Designing a minibinder against TnpB

Our target is the IS66 family insertion sequence element accessory protein TnpB, from Alphaproteobacteria.

Here is its sequence: MIGSSHKVRVMVATRPIDFRTGHNSLAAMVQNELRKDPFTGTIFVFRARKADRMKLLYWDGTGLVMVYKRLEAHNFIWPAVKDGLMTMNAAQFDALFAGLDWRRLRPLQVAAPQGAE

And here is our starting binder: SEEEELRERLFSILRRQAERRELPSDEELELLKRYSEDNPQAQILYIVARSFRRARRSGSGKRGPRVTFEYERKDGGKLPLRTKVELPVDVSRQ

The predicted pose of the binder on its target:
Amino acid sequence: MIGSSHKVRVMVATRPIDFRTGHNSLAAMVQNELRKDPFTGTIFVFRARKADRMKLLYWDGTGLVMVYKRLEAHNFIWPAVKDGLMTMNAAQFDALFAGLDWRRLRPLQVAAPQGAE
Amino acid sequence: SEEEELRERLFSILRRQAERRELPSDEELELLKRYSEDNPQAQILYIVARSFRRARRSGSGKRGPRVTFEYERKDGGKLPLRTKVELPVDVSRQ
Repeated sequence: MIGSSHKVRVMVATRPIDFRTGHNSLAAMVQNELRKDPFTGTIFVFRARKADRMKLLYWDGTGLVMVYKRLEAHNFIWPAVKDGLMTMNAAQFDALFAGLDWRRLRPLQVAAPQGAE
Repeated sequence: SEEEELRERLFSILRRQAERRELPSDEELELLKRYSEDNPQAQILYIVARSFRRARRSGSGKRGPRVTFEYERKDGGKLPLRTKVELPVDVSRQ
């Protein structure tokens, strides 16, 4: 019964969905189309056809929670994977949610001396 | 239980944000960060709080990001009750 706690996973569904979909219909979509369990605490992220809107769905232990966010001035930068499901780490998700470029948050590595030329 | 106590603290943070437009305190942010890898509610509250702080630093004016929570609960073995909590967007001031 050891506590390898389930680390929270974030999965981004890249195919746009109809945002009129409610909690139970999204959970069914997770089960039937994504083939994942919506009740494990994994955070599922969905996009609309318009790229400025995001929905999240997750189980918090007592209920399904659905979160909606709309950016006022620009679009989220969505993964380019077609019709898929992409796992993000926490830093990538934080940037995506903020409307920032999560691809630019890769660890900075010094491959060559900068400014020596 | 310890899990129930955490859940109540997290919901208290959510309600204060929704009803009083208060961002989590520094102590509450540390709590959210500490549990964010193991608790999805903590991770989402942490991410939302950081999103609001970024929006305020960028000078986004009156129209910061709009975030709505819809919460469906189980109740006595019946279908979960839905609880909607909408975090207001117009907390910015000139």

Every structure and binding outcome here is a prediction from a modelled interface, not a measurement.

We begin with the binder mutant p.Glu37Arg + p.Asn39Ile + p.Ile44Leu + p.Arg50Glu. Glu37 makes a backbone hydrogen bond with target Val8, which Asn39 grazes. In the binder's third helix, Ile44 rests on target Ile43, Tyr58 and Phe93, and Arg50 forms a salt bridge with target Asp94. Put into the starting design, these swaps severely impair predicted binding. The binder shifts, and although Leu44 adds target Phe97 to its contacts, the other three positions let go. One plausible cause is repulsion between the new Glu50 and target Asp94.

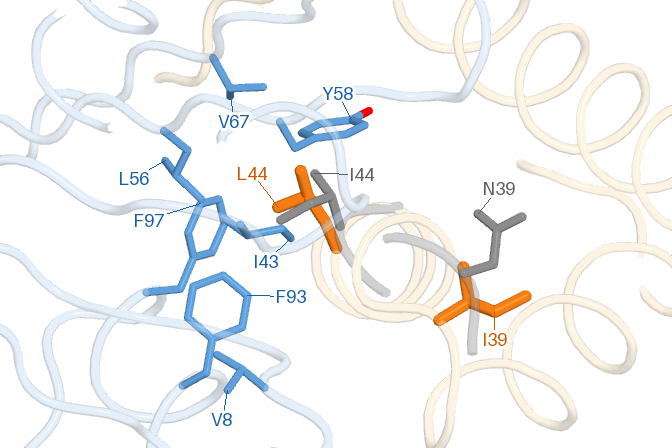
The swaps p.Ile44Leu + p.Asn39Ile, with old side chains gray, new ones orange, and target residues including Val8, Ile43, Tyr58 and Phe93 blue. The close-ups each come from a single predicted structure, whose polar contacts are dashed; the text follows the consensus of the predictions, so the two can differ.

Next comes p.Val48Leu + p.Ser51Val + p.Phe69Leu + p.Glu72Asp. Val48 and Ser51 touch target Phe97, and the serine hydrogen-bonds to target Lys69. On the binder's first strand, Phe69 covers target Val67, while Glu72 meets target His23 and Leu64. We try it, and modelled binding drops steeply. Asp72 keeps its partners, but Leu48 moves to target Val67, Val51 disengages and Leu69 only skims the surface. Losing the hydroxyl and the aromatic ring may both contribute.

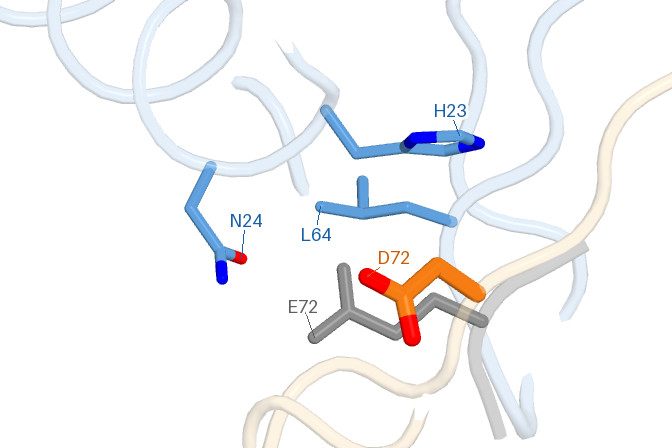
The swap p.Glu72Asp beside target His23, Asn24 and Leu64.

Now take p.Ile44Gln alone, replacing the side chain lying against target Ile43, Tyr58 and Phe93. We examine binding, and the prediction is a large loss relative to the starting design. No reliable bound arrangement emerges, probably because a polar amide is costly to bury among these largely nonpolar side chains.

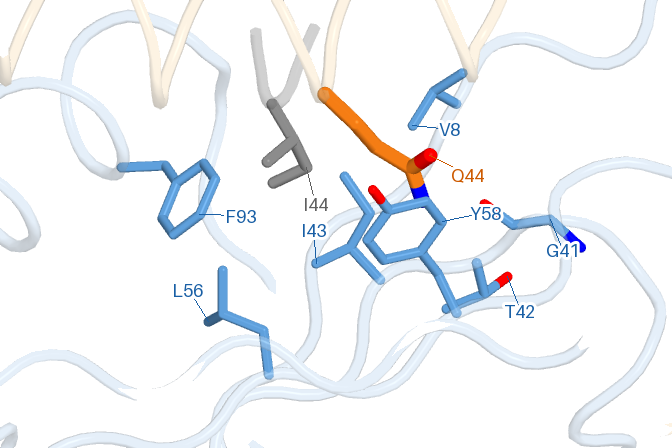
The swap p.Ile44Gln, laid onto the earlier pose, among target Ile43, Leu56, Tyr58 and Phe93.

In p.Asp38Leu + p.Pro65Ala + p.Arg82Asn, the original Pro65 leans on target Lys69, Asp38 brushes target His6, Lys7 and Val8, and Arg82 grazes target His23. Introducing these swaps is expected to lower binding greatly. The binder's placement becomes uncertain. Proline's rigidity may help position the neighbouring strand, but such light contacts do not explain so large a loss.

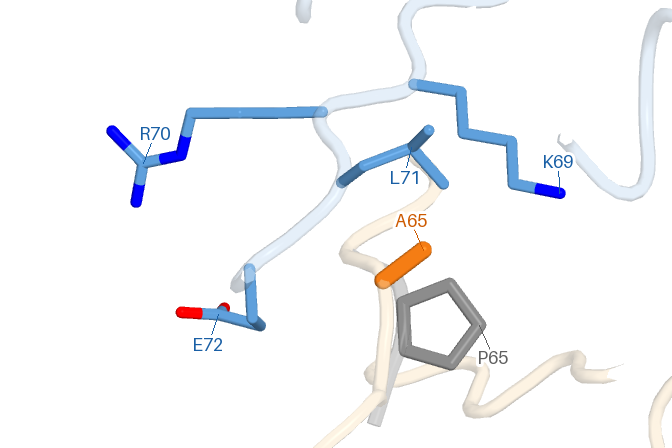
The swap p.Pro65Ala near target Lys69 and Arg70.

Consider p.Arg7Ile + p.Ile47Arg + p.Arg63Leu. Arg7 touches target Thr62, Ile47 lies across target Phe93, Asp94 and Phe97, and Arg63 just reaches target Glu72. Placed in the starting design, the combination badly weakens predicted binding. We get no dependable complex. A charge between two phenylalanines could be unfavorable even with an aspartate nearby, though we cannot single out that swap.

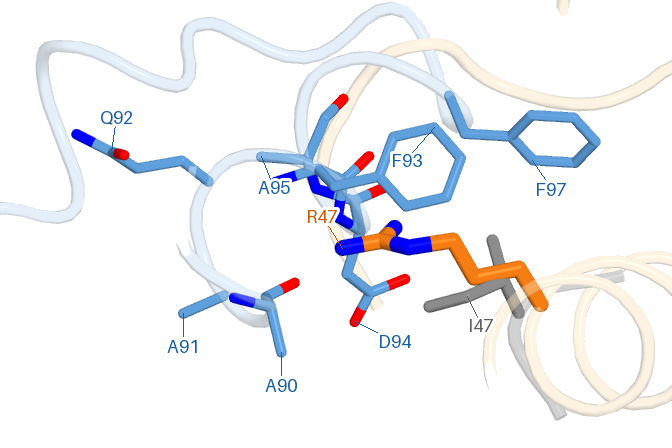
The swap p.Ile47Arg, laid onto the earlier pose, with target Phe93, Asp94 and Phe97.

We turn to p.Gln43Glu + p.Val48Ile + p.Glu70Asp + p.Tyr71Trp. Gln43 touches target Ile43, Val48 touches target Phe97, and Glu70 hydrogen-bonds with target His23 and Met66. Tyr71 rests on target Val65 and hydrogen-bonds to target Asp60 and Thr62. When we try this mutant, computed binding falls sharply. There is no trustworthy pose to inspect, but the bulkier side chains might crowd the interface.

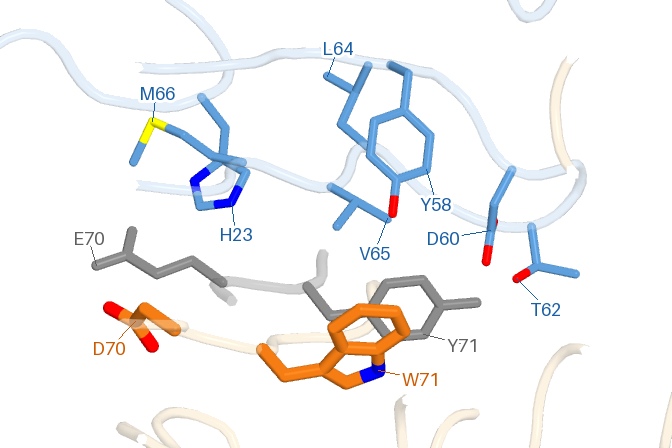
The swaps p.Tyr71Trp + p.Glu70Asp, laid onto the earlier pose, with target His23, Asp60, Val65 and Met66.

Our next mutant is p.Tyr71Phe + p.Val85Ile + p.Leu87Ile + p.Val91Asn. Of the old residues, only Tyr71 steadily touches the target, at Asp60, Thr62 and Val65. Looking at binding, we find a predicted gain over the start, and this becomes the best design so far. Phe71 gives up the hydroxyl's hydrogen bonds but stays on target Val65, so those bonds appear dispensable here. The other new residues make no lasting target contact and might act through the binder's fold, so the credit belongs to the set.

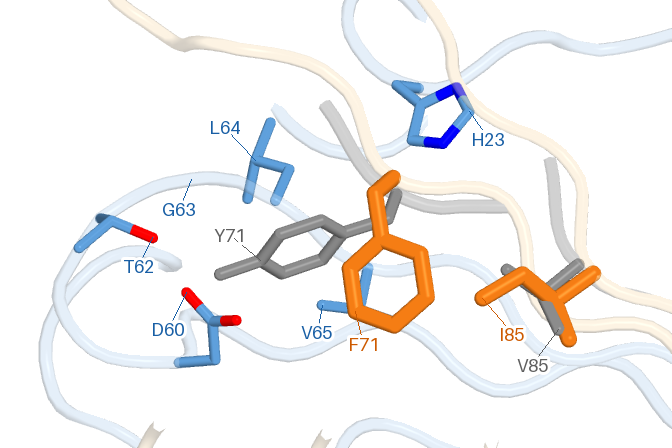
The swaps p.Tyr71Phe + p.Val85Ile with target Asp60, Thr62 and Val65.

From there, p.Phe71Met replaces the ring sitting on target Val65. Introducing it is predicted to lower binding substantially. Met71 still reaches that valine, but binder Gln43 loses target Ile43. The flat, six-membered ring shared by phenylalanine and tyrosine probably seats the binder better than a flexible chain does.

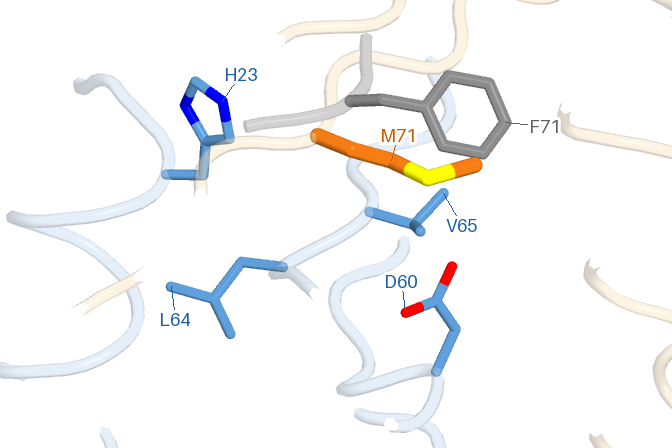
The swap p.Phe71Met beside target Asp60, Leu64 and Val65.

Now comes p.Ser36Trp + p.Val48Trp + p.Lys62His + p.Arg73Leu. Ser36 grazes target Val8, Val48 rests on target Phe97, Lys62 has no regular partner, and Arg73 brushes target Thr62. Added to the best design so far, these swaps strongly impair modelled binding. Trp36 finds target Ala90 and Leu73 settles on target Thr62, yet Trp48 hardly reaches target Phe97. Tryptophan may be too large to sit where valine does.

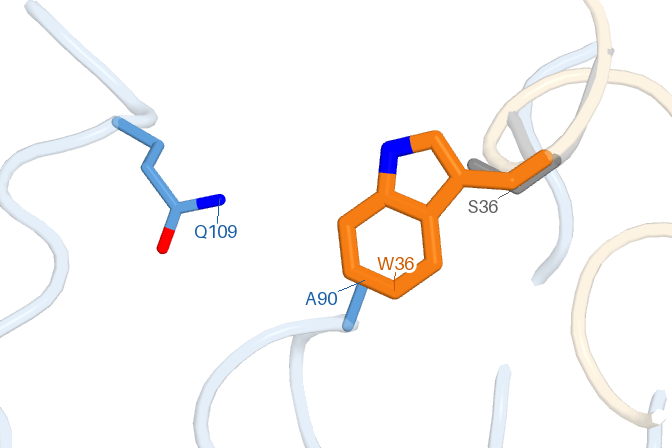
The swap p.Ser36Trp with target Ala90 and Gln109.

In p.Glu72Asn + p.Leu81Arg + p.Lys84His, only Glu72 starts with steady contacts, hydrogen-bonding to target His23 and Asn24 and pairing backbones with target Leu64. We try it, and predicted binding rises, so we carry all three swaps forward. Asn72 keeps the bonds to target Asn24 and Leu64 and nestles against target His23 and Leu64, while Arg81 and His84 stay off the interface. A compact, neutral amide may suit this spot, though its effect is not isolated.

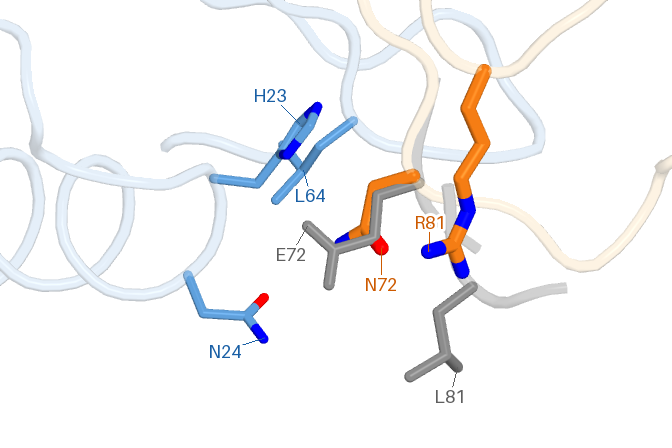
The swaps p.Glu72Asn + p.Leu81Arg with target His23, Asn24 and Leu64.

Then p.Pro88Asp changes a binder loop residue with no stable target contact. We examine binding, and the computed result is a gain over the best design so far, so we keep the swap. Asp88 has no target partner either. Elsewhere, binder Lys74 gains a backbone hydrogen bond with target Thr62, while binder Glu70 stops leaning on target His23. The benefit is presumably indirect, perhaps from a freer loop letting the binder settle.

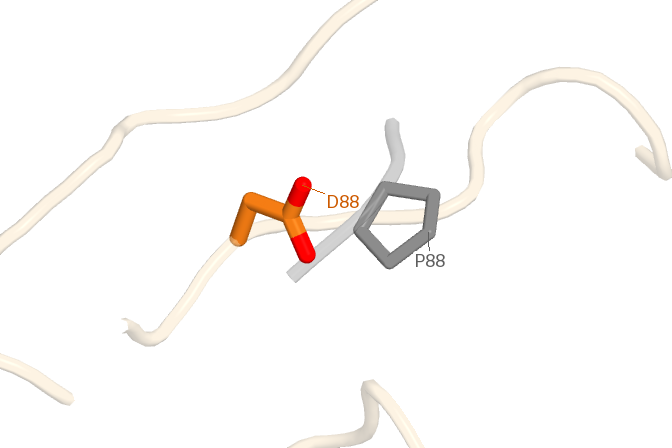
The swap p.Pro88Asp, with the old binder laid onto the new pose and no target residue close enough to draw.

Take p.Glu37Gln + p.Pro40Leu + p.Ile44Val + p.Ser51Ile. Glu37 now holds target Lys7 by a salt bridge, besides bonding to target Val8. Pro40 tucks against target Val8, Gly41, Ile43 and Tyr58, Ile44 fills the adjoining hydrophobic patch, and Ser51 meets target Lys69 and Phe97. Introducing these swaps is expected to cut binding severely. No convincing complex results. Crowding at binder position 40 and the removal of polar interactions are both plausible causes.

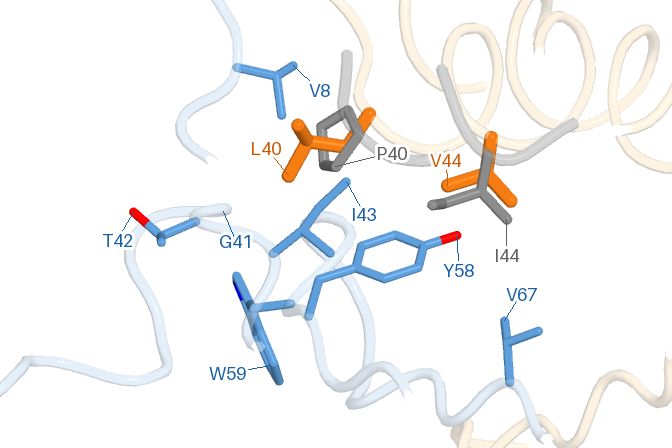
The swaps p.Pro40Leu + p.Ile44Val with target Val8, Gly41, Ile43 and Tyr58.

Next is p.Ile47Tyr + p.Arg54Glu + p.Arg66Phe + p.Arg73Glu. Ile47 spans target Phe93, Asp94 and Phe97, and Arg54 pairs with that aspartate while touching target Ala98 and Leu100. Arg66 skims target residues 68 to 70, and Arg73 rests on target Thr62. Built into the best design so far, the changes greatly impair predicted binding. The binder sits differently, with Tyr47 touching only target Phe97 and the other three detached. Reversing the charge opposite target Asp94 probably contributes.

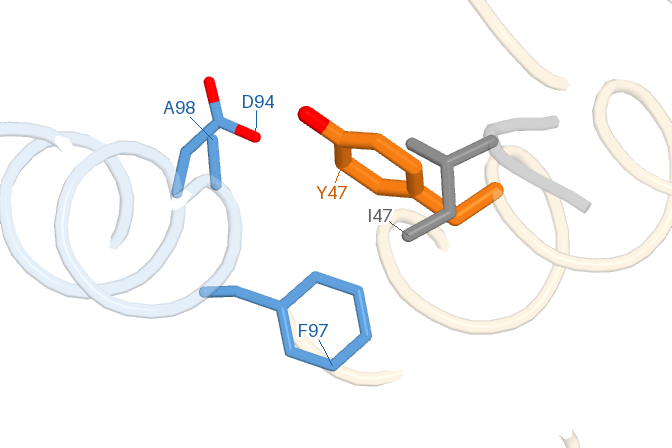
The swap p.Ile47Tyr, with the old binder laid onto the new pose, near target Asp94, Phe97 and Ala98.

Now consider p.Ile44Val alone, where isoleucine contacts target Ile43, Leu56, Tyr58 and Phe93. We try it, and modelled binding holds roughly steady, so Ile44 stays. Valine loses target Phe93 but keeps the rest. Unlike glutamine, it preserves the site's nonpolar character, which likely explains the tolerance. This swap alone therefore cannot account for the earlier loss in combination.

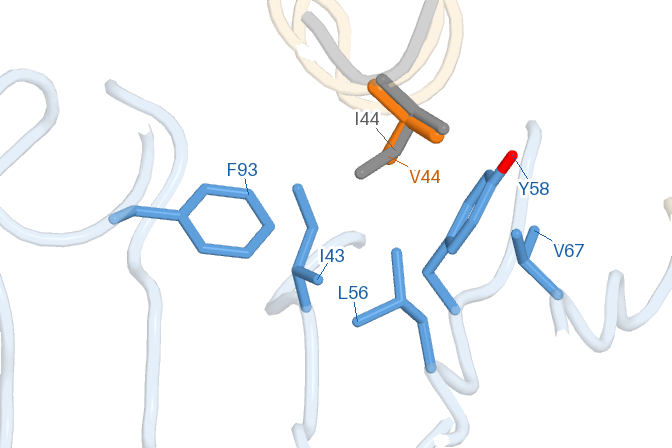
The swap p.Ile44Val among target Ile43, Leu56, Tyr58 and Phe93.

We move to p.Glu37Leu + p.Pro40Leu + p.Ile47Met + p.Phe71His. Glu37 holds target Lys7 and Val8, Pro40 sits by target Ile43 and Tyr58, Ile47 covers target Phe93 and Phe97, and Phe71 meets target Val65. Checking binding, we find a heavy predicted loss against the best design so far. The binder cannot be placed reliably. Leu40 is again a suspect, but so are the missing salt bridge and the more polar ring at position 71.

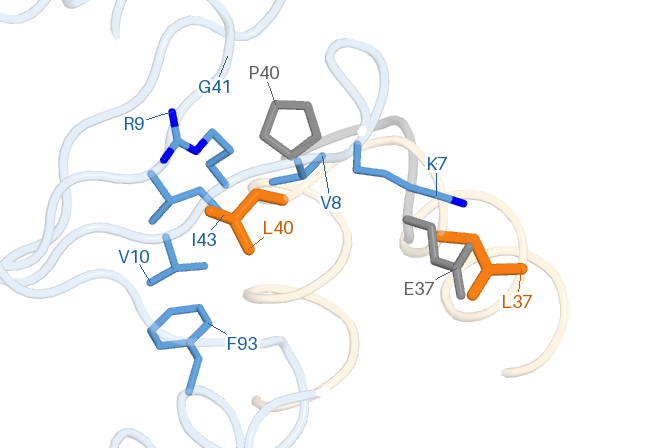
The swaps p.Pro40Leu + p.Glu37Leu, laid onto the earlier pose, with target Lys7, Val8, Gly41 and Ile43.

In p.Arg7Gln + p.Asn39Arg + p.Arg50Trp + p.Arg73Gln, the original Arg7 and Arg73 touch target Thr62, Asn39 grazes target Val8, and Arg50 pairs with target Asp94. Introducing these swaps is predicted to lower binding drastically. The new contacts are too uncertain to read, but tryptophan cannot replace arginine's salt bridge, which may be part of the reason.

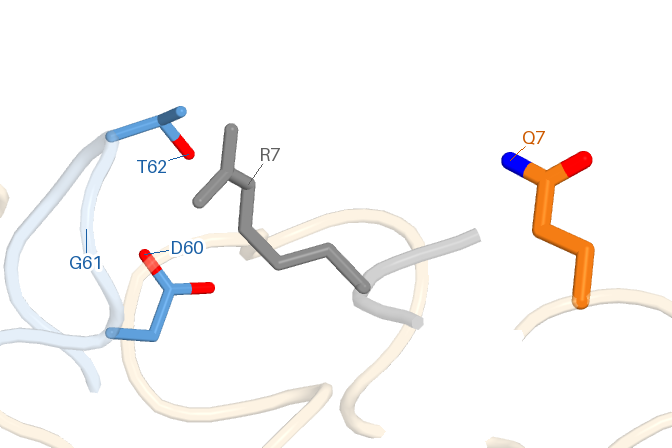
The swap p.Arg7Gln, laid onto the earlier pose, near target Asp60, Gly61 and Thr62.

Our best design overall carries p.Tyr71Phe + p.Glu72Asn + p.Leu81Arg + p.Lys84His + p.Val85Ile + p.Leu87Ile + p.Pro88Asp + p.Val91Asn. It has a confidently modelled interface and is predicted to bind far better than the start.

Its sequence is: SEEEELRERLFSILRRQAERRELPSDEELELLKRYSEDNPQAQILYIVARSFRRARRSGSGKRGPRVTFEFNRKDGGKLPRRTHIEIDVDNSRQ

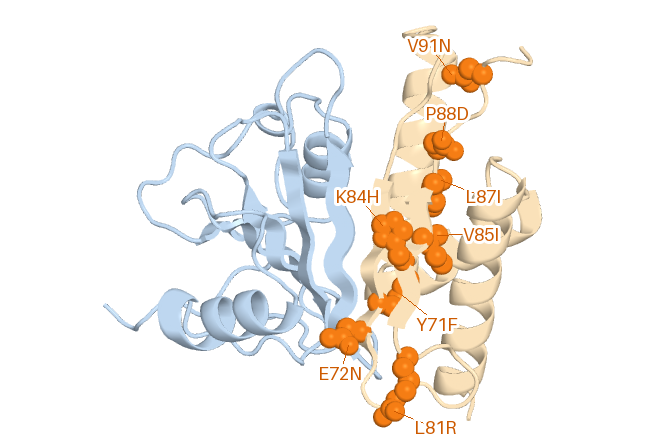
The whole final complex, with the target pale blue, the binder pale orange, and side chains that differ from the start as orange spheres.

So what does this target want? The predictions favor a binder helix that lays compact, nonpolar side chains, Pro40, Ile44 or Val44, Ile47 and Val48, across target Ile43, Tyr58, Phe93 and Phe97. Around them, they favor keeping complementary polar groups: binder Arg50 and Arg54 for target Asp94, binder Ser51 for target Lys69, and binder Glu37 for target Lys7. They also favor backbone pairing along binder residues 68 to 74, with Phe69 and Phe71 over the target's valines and Asn72 beside target His23. Positions outside the interface, such as binder Asp88, can help too.

The clearest things to avoid in the binder, by these predictions, are glutamine at 44 and methionine at 71, each tested alone. Acidic residues facing target Asp94 and bulkier side chains at binder positions 40, 47 and 48 also look unfavorable, though we see those only in combination with other swaps.